Sequence changes in a minibinder against a DUF1092 family protein

The target was a DUF1092 family protein from Cyanophyceae.

Target sequence: MTIWQSDFYHYPKIEPQWQLVICSSDGKLIHETNCSAAQVNAKWLTKQLQQAAQGKLPTKIQVFRPQIVGLFEIATQELGIELETTRRTNALKEKLQNYSPINSKDKSKNNNSFDVEKPPPQGVPEDLWGENWNFISMSANDLINFTGDRPIPIKFAPEFLNPIKLGIASDALIPGIVVYGGRKSMVLARWLDQQKPVALNYIPTEIGKSGGLVLESGLVDRWIFATFESEAIAQAARSYEQRKQDSKGLHFLLIQPDDSGMTNTGIWLLT

Starting binder sequence: MGKFSRFLNLLLVVFVAQGVSEEEYQILKKKLTKLFKKAKAMGVKSKIIEYLFKFYKNPDKLFEKLEEIIKKYE

In silico complex, binder last:
Amino acid sequence: MTIWQSDFYHYPKIEPQWQLVICSSDGKLIHETNCSAAQVNAKWLTKQLQQAAQGKLPTKIQVFRPQIVGLFEIATQELGIELETTRRTNALKEKLQNYSPINSKDKSKNNNSFDVEKPPPQGVPEDLWGENWNFISMSANDLINFTGDRPIPIKFAPEFLNPIKLGIASDALIPGIVVYGGRKSMVLARWLDQQKPVALNYIPTEIGKSGGLVLESGLVDRWIFATFESEAIAQAARSYEQRKQDSKGLHFLLIQPDDSGMTNTGIWLLT
Amino acid sequence: MGKFSRFLNLLLVVFVAQGVSEEEYQILKKKLTKLFKKAKAMGVKSKIIEYLFKFYKNPDKLFEKLEEIIKKYE
Repeated sequence: MTIWQSDFYHYPKIEPQWQLVICSSDGKLIHETNCSAAQVNAKWLTKQLQQAAQGKLPTKIQVFRPQIVGLFEIATQELGIELETTRRTNALKEKLQNYSPINSKDKSKNNNSFDVEKPPPQGVPEDLWGENWNFISMSANDLINFTGDRPIPIKFAPEFLNPIKLGIASDALIPGIVVYGGRKSMVLARWLDQQKPVALNYIPTEIGKSGGLVLESGLVDRWIFATFESEAIAQAARSYEQRKQDSKGLHFLLIQPDDSGMTNTGIWLLT
Repeated sequence: MGKFSRFLNLLLVVFVAQGVSEEEYQILKKKLTKLFKKAKAMGVKSKIIEYLFKFYKNPDKLFEKLEEIIKKYE
């Protein structure tokens, strides 16, 4: 299986030109070329992908930018390549730093070459919205066994998120959130699986007092999973975020019908 | 907490995620609290909630629309 990561955009540093960048999933530059806005179309892109392949097309191309998905859909369909839309294009994003503006003091506020405008977050559908959830943790070893050994109907535990692959100590506590969905657990888990969860973050509204848990999913989607007005919960949320940093970003979302621990409906490893 | 408090928190998370300053946040929170109390008293809270998700990315437009709806039922 050969996987490429690619972007095609008019980065601020090189405007008005459009730049095509292709790298392997391990960070090797495969192809880099530009064109005028008048040349931007699927036919040109298809030709560039063929030239980059030099007779060996990849099995999959990963893209993160919603604006170019349509072009890549046409080109990859023409060439028989699987298209995957994902935020997890880290090797590519390292290459794209070369097209970011040179502003040393305000990098986080300026247009990074890989920043994508996101729509405002929205609430989880009302019929799925529940208040029965907790912060939890598992050791890295327990999380490996949990995701590997248990029959969980809906499971996202890819090898690249395995704690061992991430260099996480076996006794390190991995933070997570459990939602007790009752009778709606399977409907909730199926809905979550369709959204393709990426990360679950605490956003404070009044520091130390209130906030929300926001699920990031797909390329740009954000869903408000829970809200709270409690100093105790806000403190737990800060600890949850600190534990994420201590575990190299690894965390998880777990759906159970209830808190008995007898049944698990869904789990997603997140980063 | 009540349904209005949960909804207020949801909207405030939306606004903070969009980069609203602390000062703007407090003004918006105060305005939203007053409007939701009025909407509850008028029995139109479900319509207001549904409408809010269409316009939440533009706070000024949101308040303008909420006031129009509330005035309509007075």

Every structure and outcome described here was computed, and none was tested at the bench.

The first variant combined M1S, L12V and Y56F. In the starting binder, M1 grazed target E229, L12 on helix 1 grazed target T205, and the loop residue Y56 rested on target P120. Computed against the parent sequence, the outcome was negative for binding. The variant could not be placed reliably on the target, leaving no contacts to explain the loss, and it was dropped.

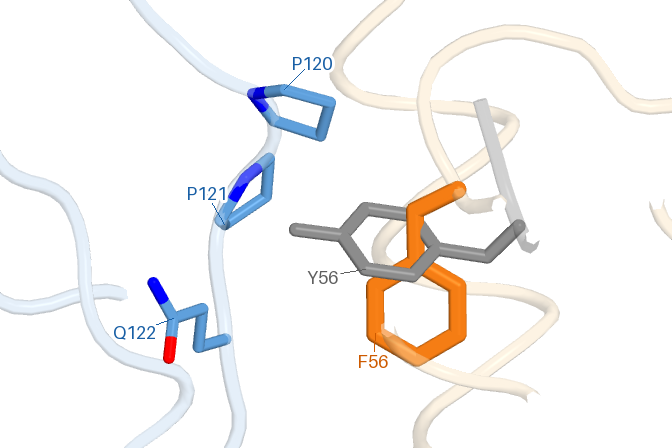
Y56F near target P120, P121 and Q122, with the old side chain in gray, the new one in orange and target residues in blue. Only one of the repeated predictions is pictured each time, with dashes for its possible hydrogen bonds; only those that persist from model to model count as bonds in the text.

Next came F7H and V14A, both on helix 1. F7 had no consistent target contact, while V14 lay against target P121. Benchmarked against the parent sequence, this variant ranked higher for predicted binding. H7 had no steady partner either, and A14 still met P121. Binder R6 gained a hydrogen bond to the backbone of target V124, and binder L10 reached target G123. The smaller alanine may have let the helix settle against this loop, though neither change was tested alone. This variant became the parent sequence.

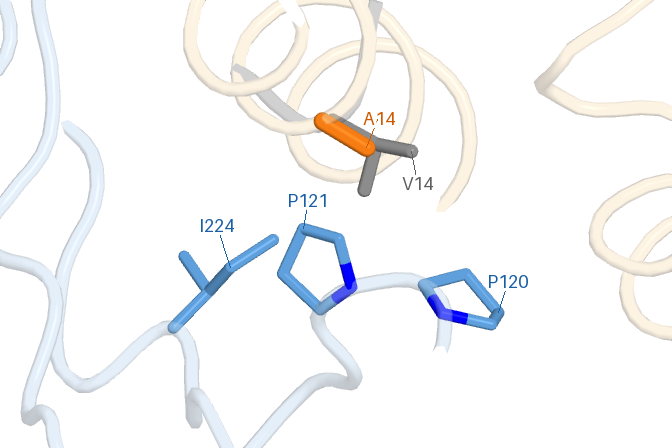
V14A beside target P120, P121 and I224.

The third variant carried L10I and Q18R on helix 1. L10 had nestled against target G123, W129 and I224, and Q18 had brushed target P120 and R222. For this binder, the pair was predicted to be roughly binding-neutral. I10 kept W129 and I224 but not G123, while R18 only skimmed target P120 and P121. Either aliphatic side chain at position 10 seemed to suit this hydrophobic patch. The parent sequence was retained.

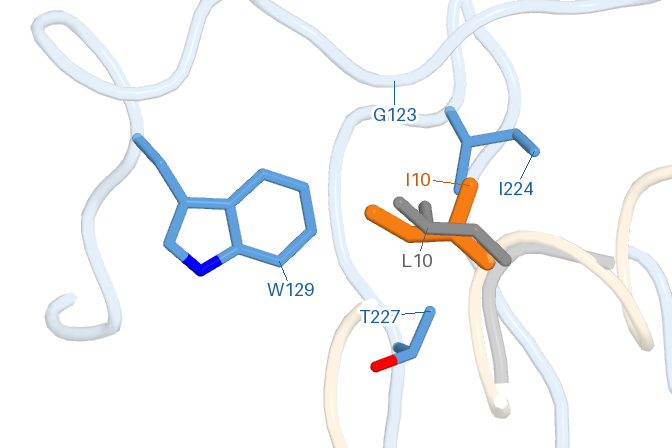
L10I among target G123, W129, I224 and T227.

V16F and K29R followed. V16 on helix 1 had sat against the target strand at I203 and T205, and K29 on helix 2 had formed a salt bridge with target E206. Following these changes, the target was expected to be bound far worse than by the parent sequence. No trustworthy arrangement of the complex emerged. Since arginine preserved the charge, crowding by the rigid ring was a plausible but unproven cause. Neither change was kept.

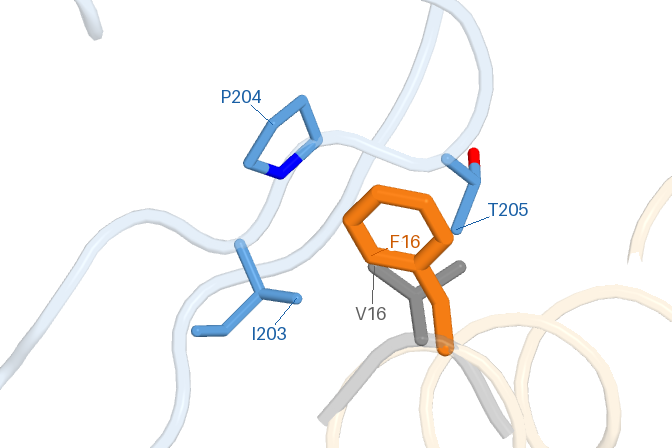
V16F beside target I203, P204 and T205.

Y25H and Y56H replaced two tyrosines. Y25 on helix 2 had covered target T205 and E206, and Y56 had leaned on target P120. The computed verdict was reduced binding. H25 touched T205 and hydrogen-bonded to its backbone but no longer covered E206, while H56 stayed on P120. Elsewhere, binder K3 lost its salt bridge to target E126, and binder R6 its bond to target V124. Those losses may have outweighed the new contacts, and the variant was set aside.

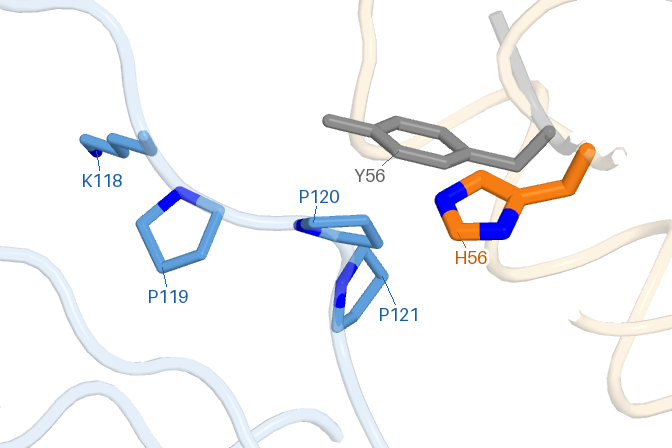
Y56H alongside target K118, P119, P120 and P121.

L12F and V13F put adjacent aromatic rings on helix 1, where L12 had lightly touched target T205 and V13 had pressed on target I224. The modelled grip on the target loosened greatly, and the variant had no dependable docked position. Two bulky neighbours may have been too much for this surface, although their separate effects were unknown. The parent sequence stood.

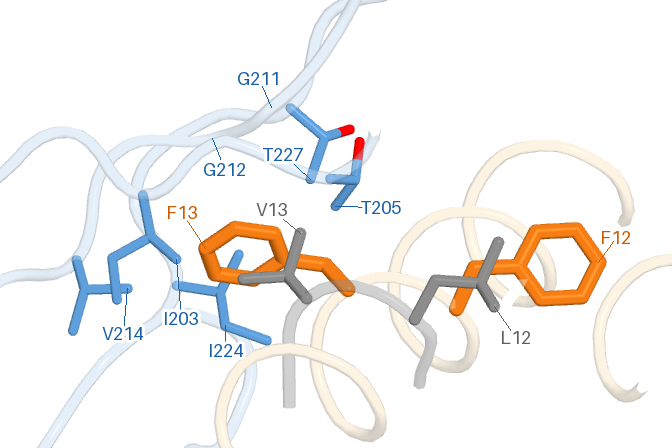
V13F and L12F near target I203, T205, V214 and I224.

Another helix 1 pair, L12H and A14F, altered the leucine skimming target T205 and the alanine resting on target P121. Compared with the parent sequence, the computed result was negative for binding. H12 sat more fully against T205, and F14 spanned target P120 and P121, but binder K3, R6 and L10 lost their respective contacts with target E126, V124 and G123. The large ring may have gained local contact at the expense of the fit farther along the loop. Both changes were discarded.

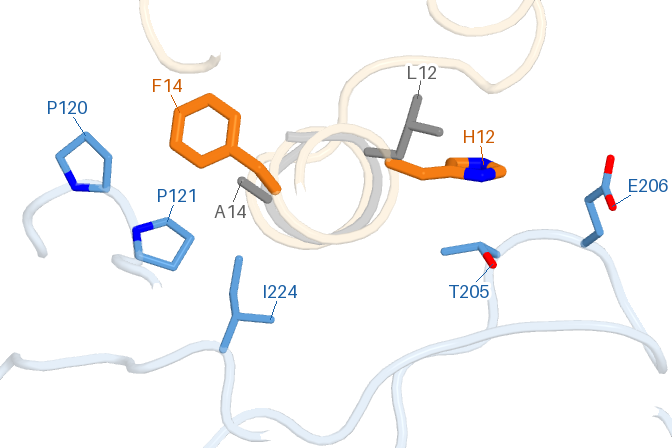
A14F and L12H with target P120, P121, T205 and E206.

The eighth variant combined N9S, L12P and Y56F. N9 on helix 1 had lain against target T227, with L12 at the edge of target T205 and Y56 on target P120. Set against the parent sequence, it ranked lower for predicted binding. S9 hydrogen-bonded to T227, P12 met T205 and F56 remained on P120, while binder Y25 slipped off target E206. Proline lacks the backbone NH that helices use for hydrogen bonding, so it may have strained helix 1. None of these changes went forward.

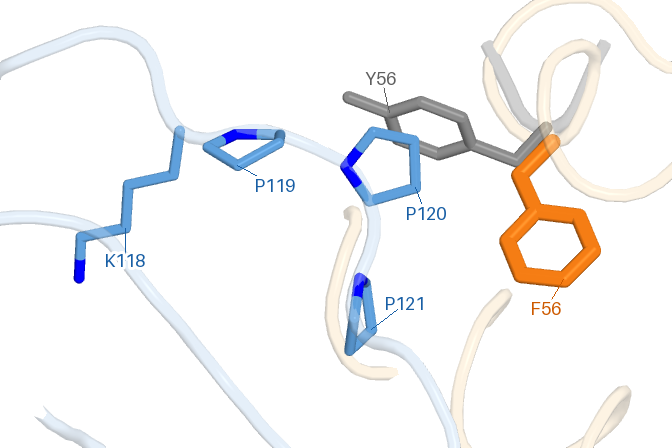
Y56F next to target K118, P119, P120 and P121.

N9H and V16I enlarged the asparagine on target T227 and the valine on target I203 and T205. In this binder, the pair was predicted to hinder binding. H9 kept T227 and added a hydrogen bond to target E229, and I16 retained the valine's partners. Binder Y25 gained a bond to the backbone of target T205, while binder Q26 lost one to target E206. These exchanges did not clearly explain the decline, and the parent sequence remained.

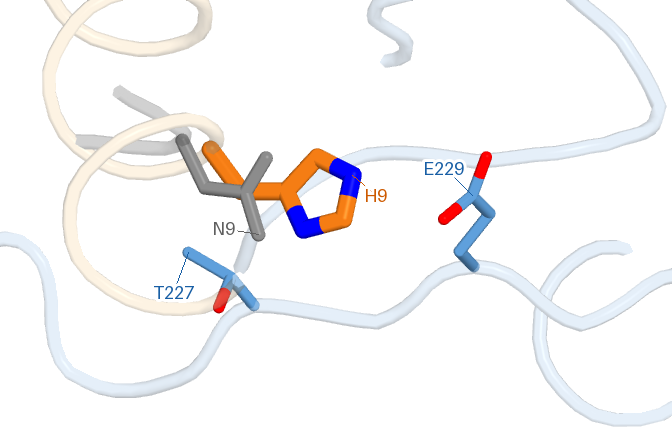
N9H beside target T227 and E229.

L10S, A14V and A17K ran along one face of helix 1. L10 had contacted target G123, W129 and I224, A14 had met target P121, and A17 had grazed target P121, I203 and R222. After these changes, the target was expected to be held far more weakly, and no reliable placement was found. Serine probably gave up hydrophobic packing, and lysine may have forced a long, positive side chain toward target R222. The variant was dropped.

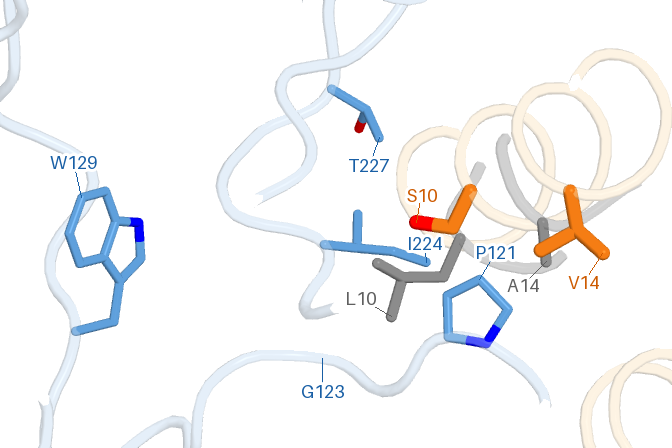
L10S and A14V among target P121, G123, W129 and I224.

V13F returned, now with V16R. V13 had touched target I224, and V16 target I203 and T205. The predicted verdict was essentially unchanged binding. F13 spread across target I203, G211, G212, V214, I224 and T227, and R16 hydrogen-bonded to the backbone of target T205. However, binder K3 lost its salt bridge to target E126, and binder R6 let go of target V124 and W129, perhaps cancelling the gains. A ring could evidently fit at position 13 in this setting, but the parent sequence was kept.

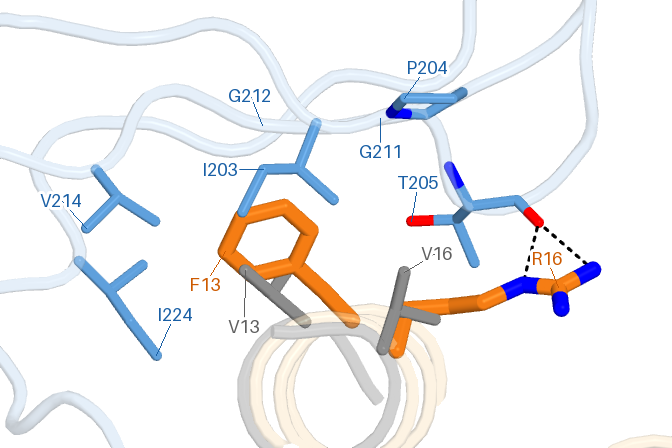
V13F and V16R near target I203, T205, G212, V214 and I224.

The twelfth variant joined L10I with Y25N and F53Q. L10 had sat on target G123, W129 and I224, Y25 had covered target T205 and E206, and F53 on helix 3 had brushed target P120 and P121. The modelled grip tightened greatly. I10 held W129 and I224, whereas N25 only grazed target T205 and Q53 target E126. Binder N9 gained a hydrogen bond to target E229, and binder V13 reached target G212. Replacing two aromatics with polar side chains may have let the binder reseat, but the contacts did not account for so large a gain, and no change could be credited alone. This became the parent sequence.

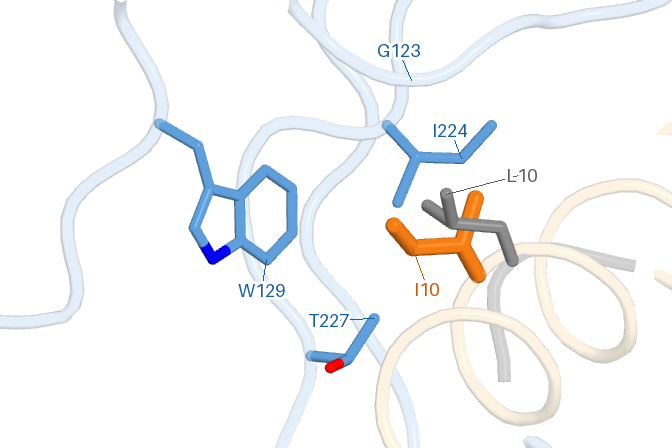
L10I with target G123, W129, I224 and T227.

I48D and Y56R came next. I48 on helix 3 had no lasting target contact, and Y56 now rested on target Q122. Computed against the parent sequence, the outcome was positive for binding. R56 lay along target P120, P121 and Q122 and hydrogen-bonded to the backbone of both prolines, while D48 had no steady partner. Binder R6 also bonded to the backbone of target F225, and binder H7 to target E126. Arginine plausibly suited the loop because proline backbones accept hydrogen bonds but cannot donate them, though D48 may have contributed indirectly. Both changes were carried forward.

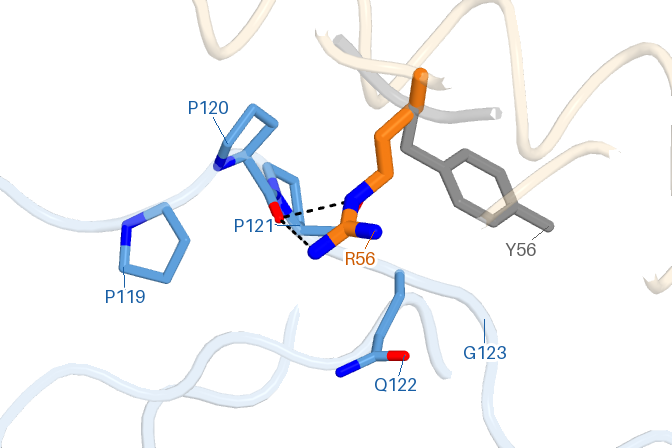
Y56R along target P119 through G123.

R6M, E50S and R56E altered three charged residues. R6 had lain on target W129 while bonding to the F225 backbone. E50 on helix 3 had bonded to the backbone of target E126 despite their like charges, and R56 had engaged target P120 through Q122. Benchmarked against the parent sequence, the variant ranked far lower for predicted binding. M6 and E56 still touched W129 and P120 respectively, but S50 had no steady contact, and all three positions lost their backbone hydrogen bonds. Binder K47 also lost a salt bridge to target D127. Packing alone apparently could not replace these polar links, and the changes were rejected.

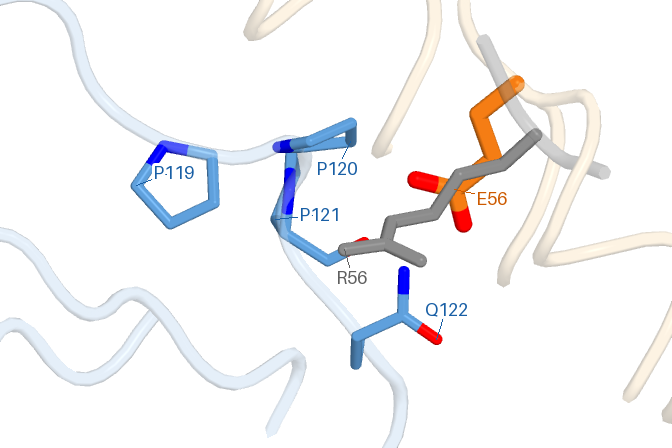
R56E beside target P119, P120, P121 and Q122.

The best design overall was therefore the thirteenth variant, carrying F7H, L10I, V14A, Y25N, I48D, F53Q and Y56R. It ranked far above the start for predicted binding, with a confidently modelled interface.

Final binder sequence: MGKFSRHLNILLVAFVAQGVSEEENQILKKKLTKLFKKAKAMGVKSKDIEYLQKFRKNPDKLFEKLEEIIKKYE

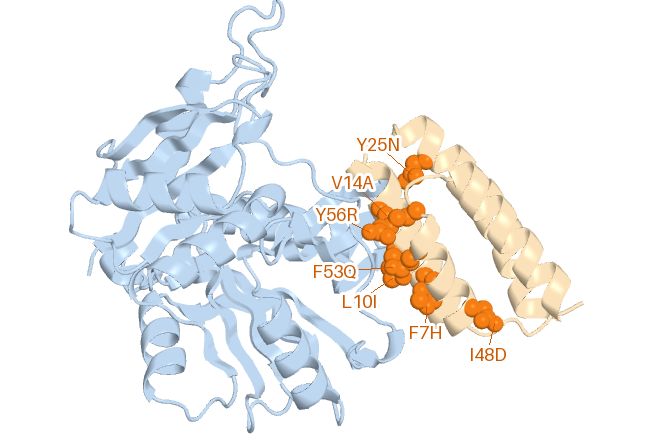
The whole final complex, with the target in pale blue, the binder in pale orange and side chains that differ from the start as orange spheres.

The predictions favored a binder whose helix 1 presented compact hydrophobic side chains: isoleucine or leucine at 10 against target W129 and I224, valines at 13 and 16 along the strand bearing target I203 and T205, and alanines at 14 and 17 near target P121. Around this core they favored hydrogen-bond donors, with binder R6 and R56 reaching the target backbone at F225 and at P120 and P121, binder Q53 reaching target G123, and binder H7 and N9 meeting target E126 and E229. Binder K29 and K47 supplied positive partners for target E229 and D127.

Because changes always came in groups, the cautions applied to combinations. The predictions disfavored every variant that replaced binder L12, as well as those with phenylalanine at 14 or 16, serine at 10 alongside lysine at 17, or the joint loss of R6, E50 and R56. Larger side chains that added local contact brought no predicted benefit when the binder also lost links to the target around V124 and E126.